Biochemist: What is the target, and where does the nanobody sit on it?

Structural biologist: It is a MarR family transcriptional regulator from Paraburkholderia, possibly a single domain. The site spans two helical stretches and nearby loops. Every structure here is a model, so read each effect on binding as a prediction.

Biochemist: The target sequence is: MKIAQQETAVAAFHEHVPSISSTQCGVILDAIQPGHDYSMSELVEMTGLQKSSISARLNKMRADGVLEHGPERKCRISGRTINPVRRKTA

The starting nanobody is: EVQLVESGGGLVQAGESLRLSCAASGSTFPINWAGWYRQPPGKQREGVAAIYRSGATGYAESVKGRFAISKANAKNTVYLQMNSLRPEDTAVYYCKVSIDFRFYWGQGTQVTVSS

Folding the sequences together gives this model.
């Protein structure tokens, strides 16, 4: 069970490397500028989070209607064709 | 605490060049990623250029071939070289950087291009 007071203190202690799901979603959302799209590999380089962590959070945020896939393009890191993510407009 | 200092903006004539700088201080960690954004008068902020940790770059279509983003890791500084400037490039330019799992925005610097 989460206790807001304890999680605030723990979150401050763990600022160097984010460890909880909501903090990682916040970092990813801060990377994602409205009106722009990003591949998974681009988000890894931007945030420093592990690919598996980004994958899981992107899946959740798409399911929640926060993010969506954009048109196919070449990934700026890998050069592979990908469907980037972007913020879903209301 | 991280501080970003943007510089290099100003008023120029169409066809001229400007070089924007964004220097990060107050951190022992390097810039991992950087981007330049701009907000034209009365319009939404839009992305201009980005540089990734790998050295890969991306540009808005409207600036490809004219603008170049670069990073000097030893100085923790990001640059935007803006060549062949046009009146439609007039905007407040912002740097955004990633340092140690956090993102920071610069204060913005005005670039005005007259014909």
């Amino acid at each position: 069970m989460k206790i807001a007071q304890q999680e605030t203190a723990v979150a401050a202690f763990h600022e160097h490397v984010p460890s909880i799901s909501s903090t990682q979603c916040g970092v990813i959302l801060d990377a994602i500028q409205p009106g722009h799209d990003y591949s998974m590999s681009e988000l890894v380089e931007m945030t420093g989070l592990q690919k598996s962590s980004i994958s899981a959070r992107l899946n959740k945020m798409r399911a929640d209607g926060v993010l969506e896939h954009g048109p196919e393009r070449k990934c700026r890191i890998s050069g592979r064709t990908i469907n980037p993510v972007r913020r879903k407009t209301a | 605490e991280v501080q970003l200092v943007e510089s290099g903006g100003g008023l120029v004539q169409a066809g001229e060049s400007l070089r924007l700088s964004c220097a990060a201080s107050g951190s022992t960690f390097p810039i991992n990623w950087a981007g330049w954004y701009r907000q034209p008068p009365g319009k939404q902020r839009e992305g201009v250029a980005a540089i990734y940790r790998s050295g890969a770059t991306g540009y808005a279509e409207s600036v490809k071939g004219r603008f170049a983003i670069s990073k000097a890791n030893a100085k923790n500084t990001v640059y935007l070289q803006m060549n062949s400037l046009r009146p439609e490039d007039t905007a407040v330019y912002y740097c955004k950087v990633s340092i140690d799992f956090r993102f920071y925005w610069g204060q913005g610097t005005q670039v005005t291009v007259s014909s």

Numbering is sequential along each chain, and all mutations are in the nanobody. What does p.Gly58Ser/p.Ser98Asn do?

Structural biologist: Gly58 in CDR2 grazes target Arg76, and Ser98 in CDR3 hydrogen-bonds to the target's Met46 backbone. Predicted binding is improved, so both mutations stay. Ser58 still only grazes Arg76. Asn98 keeps the bond and adds packing against Met46 and Thr47, while nanobody Asn32 gains bonds to the target's Glu45 and Met46 backbone. The longer amide may fit better, though neither mutation is tested alone.

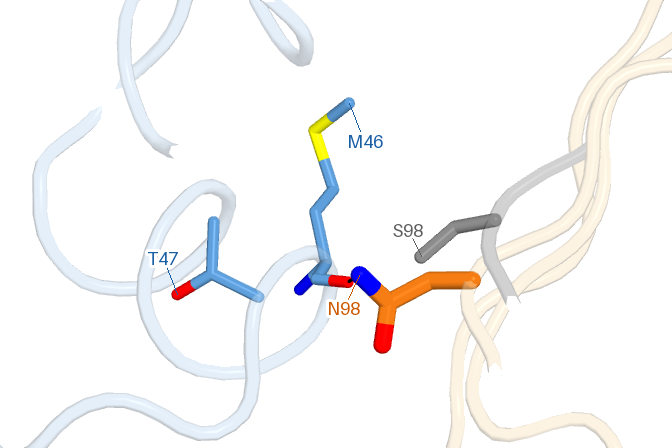
p.Ser98Asn beside target Met46 and Thr47, with the old side chain gray, the new one orange and target residues blue. The close-ups each come from a single predicted structure, whose polar contacts are dashed; only those that persist from model to model count as bonds in the text.

Biochemist: And p.Trp33Met/p.Phe101Asn/p.Tyr104Phe?

Structural biologist: Trp33 in CDR1 rests on target Met46. In CDR3, Phe101 lies against target Gly48 and Leu49, and Tyr104 has no steady partner. Predicted binding is sharply reduced, with no reliable pose. Losing two aromatic contacts could explain it, but the effects cannot be separated.

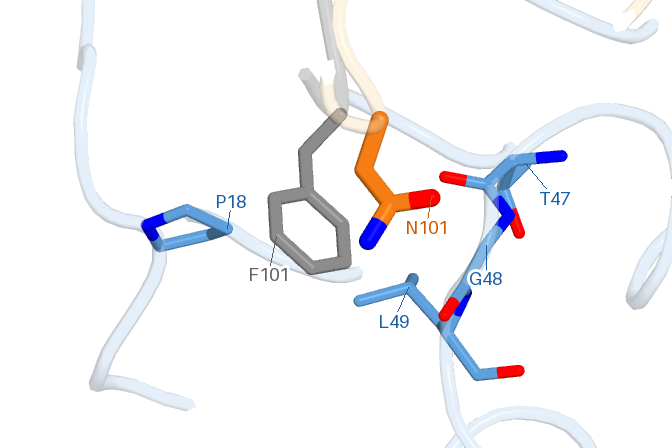
p.Phe101Asn overlaid on the earlier pose, near target Pro18, Thr47, Gly48 and Leu49.

Biochemist: What about p.Arg53Asp?

Structural biologist: Arg53 in CDR2 hydrogen-bonds through its backbone to target Glu45. This mutant has greatly reduced predicted binding and no trustworthy placement. Aspartate may be repelled by that glutamate.

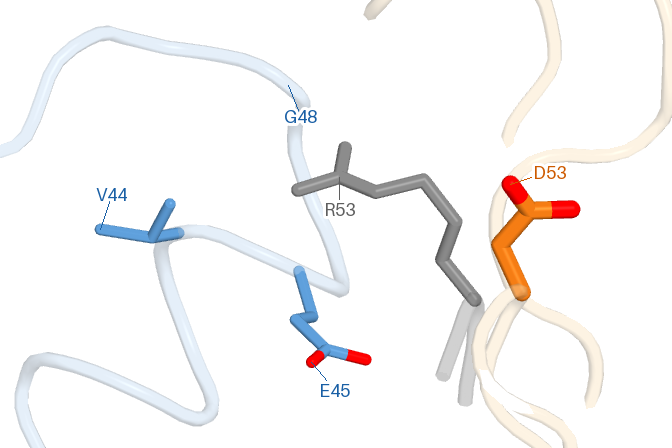
p.Arg53Asp overlaid on the earlier pose, near target Val44, Glu45 and Gly48.

Biochemist: How does p.Ala56Thr fare?

Structural biologist: Ala56 in CDR2 just brushes target Arg76 and Ile77. Predicted binding is improved, making this the best design so far. Thr56 packs against Ile77, probably because its branched side chain reaches farther.

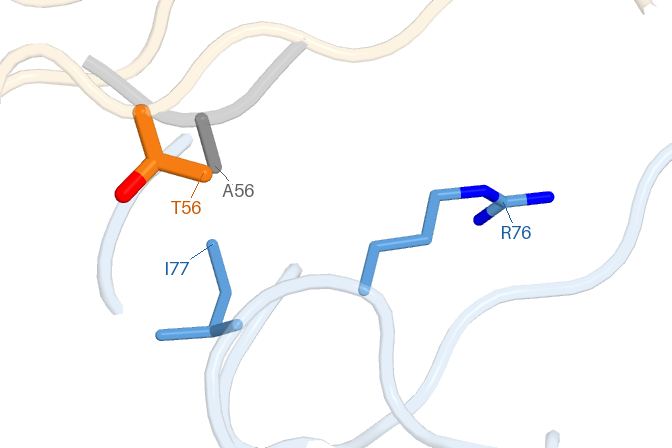
p.Ala56Thr beside target Arg76 and Ile77.

Biochemist: What happens with p.Phe101Ile?

Structural biologist: Phe101 covers target Gly48 and Leu49, and replacing it leaves predicted binding reduced. Ile101 only skims target Val27 and Thr47, and nanobody Asn32 loses its bonds to the target backbone. In this background, isoleucine seems to fill the ring's place poorly.

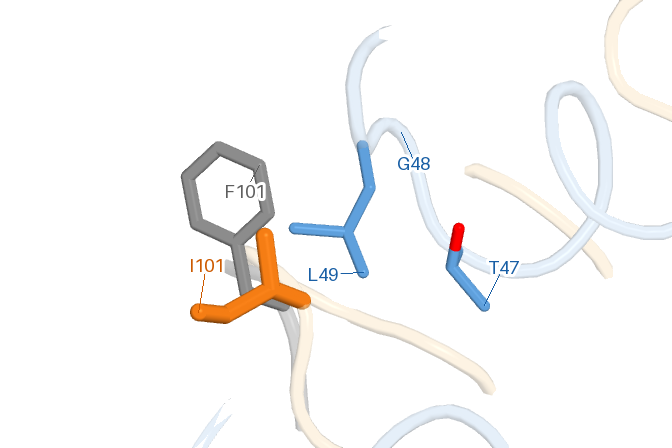
p.Phe101Ile near target Thr47, Gly48 and Leu49.

Biochemist: And p.Thr28Ser/p.Arg53Ala/p.Phe101Ile?

Structural biologist: Thr28 in CDR1 has no steady contact. Arg53 now lightly touches target Val44, Glu45 and Gly48, and Phe101 meets Gly48 and Leu49. Predicted binding is strongly reduced, and the pose is uncertain. Ile101 is already unfavorable here, but the contacts don't explain the further drop.

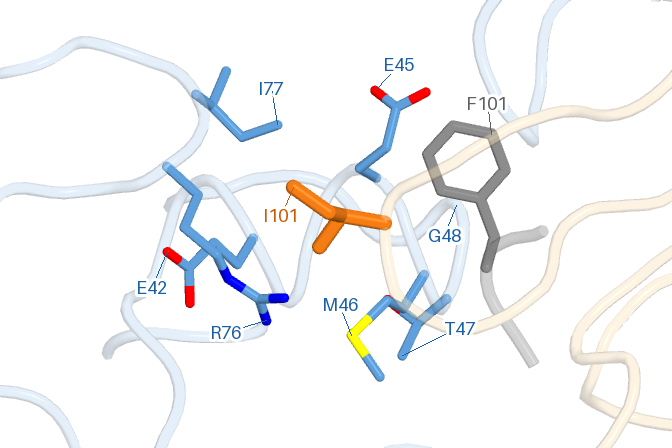
p.Phe101Ile with target Glu42, Glu45 to Gly48, Arg76 and Ile77.

Biochemist: What does p.Tyr52Lys/p.Arg53Tyr give?

Structural biologist: Tyr52 in CDR2 nestles among target Glu42, Glu45, Met46 and Ile77, while Arg53 grazes Val44, Glu45 and Gly48. Predicted binding is heavily reduced, with no dependable pose. Lysine complements the acids in charge but may be a poor substitute for a broad ring; Tyr53 could also contribute.

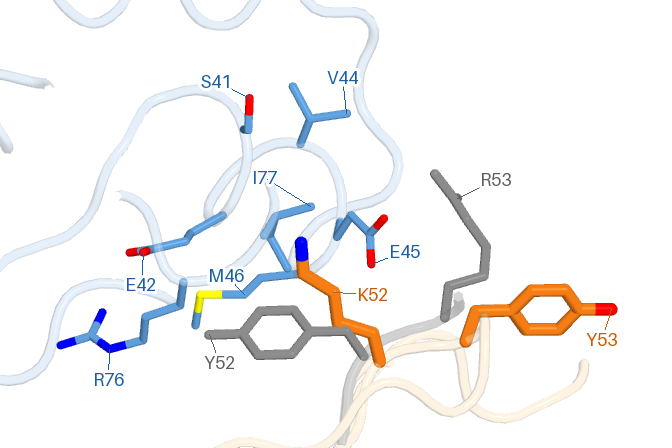
p.Tyr52Lys/p.Arg53Tyr overlaid on the earlier pose, near target Glu42, Glu45, Met46 and Ile77.

Biochemist: How about p.Asn32Asp?

Structural biologist: Asn32 in CDR1 hydrogen-bonds to the target backbone at Glu45 and Met46. Predicted binding is reduced. Asp32 holds no steady contact, plausibly because it cannot donate to backbone carbonyls and brings negative charge near Glu45.

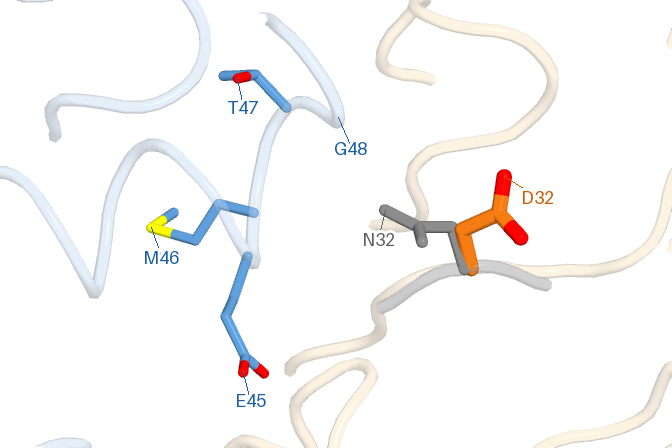
p.Asn32Asp near target Glu45, Met46, Thr47 and Gly48.

Biochemist: And p.Arg53Gln/p.Lys96Tyr/p.Asn98Ser?

Structural biologist: Arg53 brushes the target around Glu45, Lys96 in CDR3 bonds to its Asp30 and Ala31 backbone, and Asn98 engages its Met46 and Thr47. Together, the mutations give reduced predicted binding. Gln53 makes a backbone bond to Glu45, Tyr96 packs and bonds with Asp30 and Gln33, and nanobody Tyr52 reaches Arg76. However, the Ala31 bond, the packing at position 98 and Asn32's bond to Met46 disappear. Those losses, or removing positive charges near acids, may outweigh the gains.

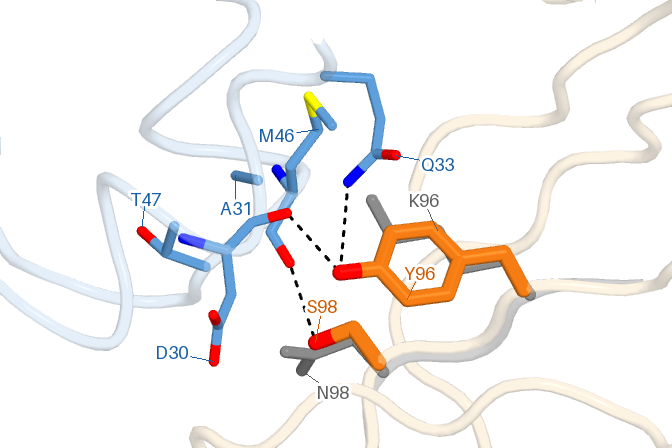
p.Lys96Tyr/p.Asn98Ser with target Asp30, Ala31, Gln33, Met46 and Thr47.

Biochemist: What of p.Ile31Phe/p.Ile99Val?

Structural biologist: Neither Ile31 in CDR1 nor Ile99 in CDR3 steadily touches the target. Predicted binding is greatly reduced. The replacements make no steady contact either, but nanobody Asn32 loses its bonds to the target, and Lys96 its bond to target Ala31. One or both isoleucines may support the loops' shape.

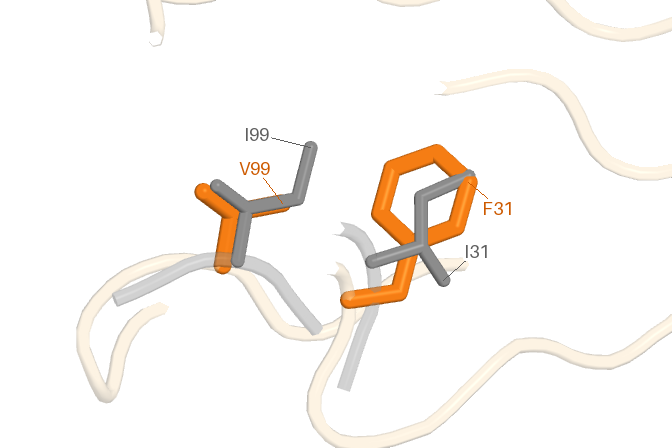
p.Ile31Phe/p.Ile99Val, with no target residue close enough to draw.

Biochemist: What does p.Tyr52His do?

Structural biologist: It replaces the ring lying against target Glu42, Glu45, Met46 and Ile77. Predicted binding is sharply reduced, and no convincing pose emerges. Histidine is probably too small and polar to cover that patch.

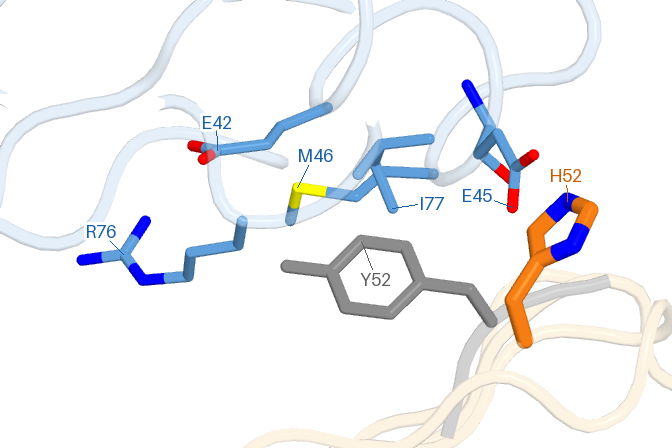
p.Tyr52His overlaid on the earlier pose, near target Glu42, Glu45, Met46, Arg76 and Ile77.

Biochemist: And p.Asn32Thr/p.Asp100Asn/p.Phe101Ile?

Structural biologist: Asn32 bonds to the target's Glu45 and Met46 backbone, Asp100 in CDR3 has no steady partner, and Phe101 rests on target Gly48 and Leu49. Predicted binding is improved, and all three join the best design so far. Thr32 merely grazes Glu45, Asn100 stays free, and Ile101 now packs against target Val27 and Leu49. Since Ile101 alone is unfavorable, its companions apparently compensate, perhaps by letting the loop resettle or by removing a negative charge near an acidic site.

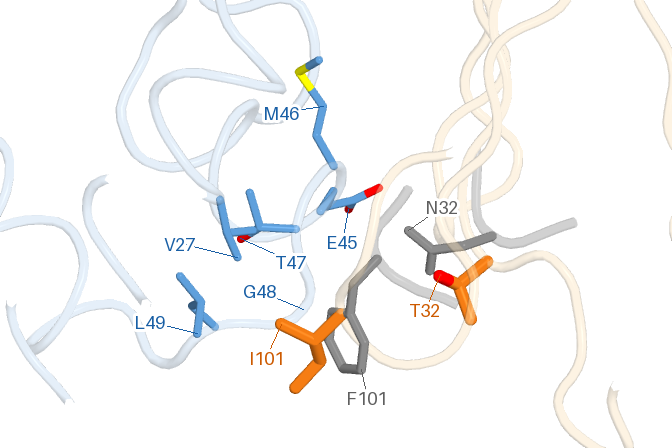
p.Asn32Thr/p.Phe101Ile with target Val27 and Glu45 to Leu49.

Biochemist: How does p.Tyr52Phe/p.Ser54Gln/p.Ser58Phe compare?

Structural biologist: Tyr52 occupies its usual patch, Ser54 in CDR2 bonds to target Glu45 through backbone and side chain, and Ser58 grazes target Arg76. The result is strongly reduced predicted binding. Phe58 packs against Arg76, but Phe52 loses Glu42 and Gln54 scarcely reaches Gli45's neighborhood, only brushing Glu45 itself. Nanobody Arg53 loses its Glu45 bond and Thr56 its Ile77 packing. The weakened grip on Glu45 is a likely cause, though no mutation is isolated.

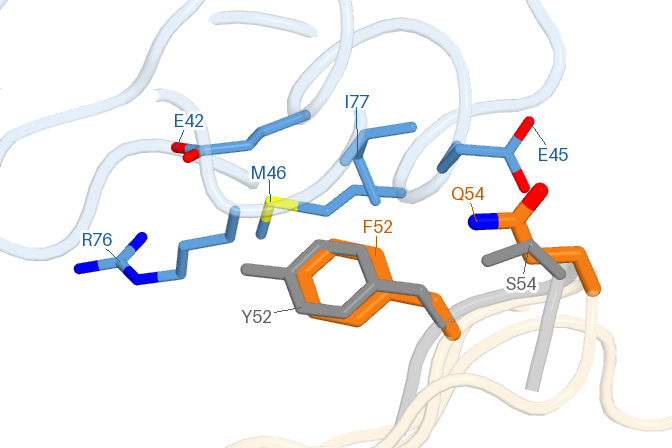
p.Tyr52Phe/p.Ser54Gln with target Glu42, Glu45, Met46, Arg76 and Ile77.

Biochemist: What about p.Tyr52Pro?

Structural biologist: Tyr52 again starts against target Glu42, Glu45, Met46 and Ile77. Predicted binding is reduced. Pro52 retains only Glu45, and nanobody Arg53 and Ser54 lose their bonds to it. Proline likely sacrifices both the broad packing surface and the loop's geometry.

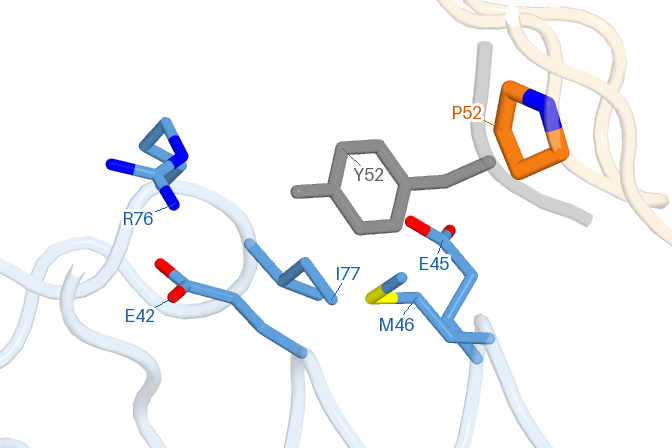
p.Tyr52Pro with target Glu42, Glu45, Met46, Arg76 and Ile77.

Biochemist: And p.Pro30Ser/p.Arg53Ala?

Structural biologist: Pro30 in CDR1 has no steady contact, while Arg53 packs against target Glu45 and bonds to it through its backbone. Predicted binding is essentially unchanged, so neither mutation is kept. Ser30 stays free and Ala53 preserves both interactions, suggesting the long side chain is dispensable here.

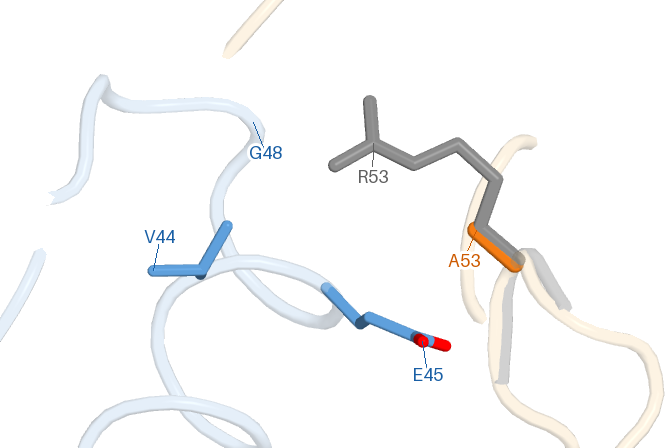
p.Arg53Ala near target Val44, Glu45 and Gly48.

Biochemist: What about p.Thr28Ser/p.Pro30Ser/p.Arg53Ala?

Structural biologist: Thr28 and Pro30 lack steady partners, and Arg53 holds target Glu45 as before. Predicted binding is again about the same, and the best design so far stands. Neither serine engages the target. Ala53 loses the packing but keeps the backbone bond, which may be what counts.

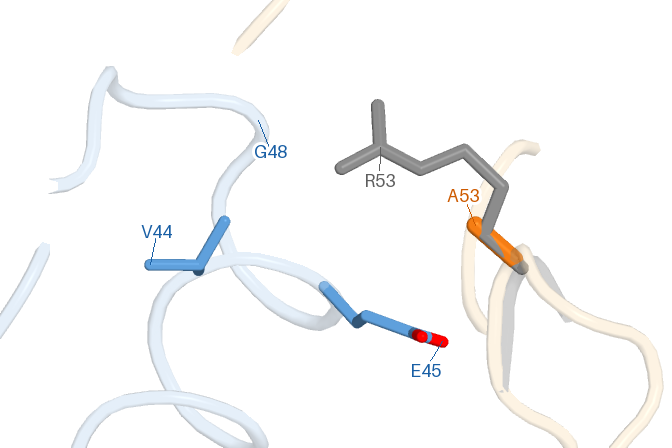
p.Arg53Ala with target Val44, Glu45 and Gly48.

Biochemist: Which design is best overall?

Structural biologist: The one carrying p.Asn32Thr/p.Ala56Thr/p.Gly58Ser/p.Ser98Asn/p.Asp100Asn/p.Phe101Ile. Its predicted binding is greatly improved over the start, with moderate confidence in the interface.

Its sequence is: EVQLVESGGGLVQAGESLRLSCAASGSTFPITWAGWYRQPPGKQREGVAAIYRSGTTSYAESVKGRFAISKANAKNTVYLQMNSLRPEDTAVYYCKVNINIRFYWGQGTQVTVSS

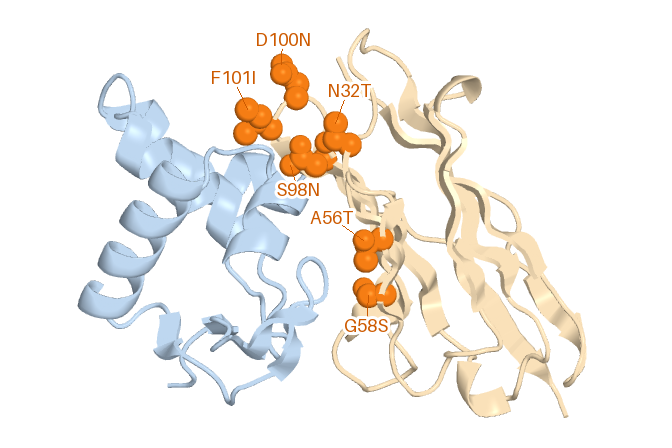
The final complex, with the target pale blue, the nanobody pale orange and side chains differing from the start as orange spheres.

Biochemist: So what does this target want from a binder?

Structural biologist: The predictions favor a close grip around target Glu45 and Met46: tyrosine's broad ring at nanobody position 52, a backbone bond from 53, and a small hydrogen-bonding serine at 54. Thr56 supplies a branched side chain for target Ile77, and Asn98 a neutral amide for Met46 and Thr47.

The modelled interface also uses nanobody Trp33 on Met46, Lys96 at the Asp30 backbone, and Phe103 across Val27, Asp30, Ala31, Met46 and Thr47. Framework Tyr37 and Gly47 meet target Gln33 and His36. Position 101 seems to need a hydrophobic side chain near target Leu49, with isoleucine favored only alongside Thr32 and Asn100.

The predictions argue against aspartate at 32 or 53, replacing Tyr52, and altering Ile31 and Ile99 together, even though those two make no steady contact with the target.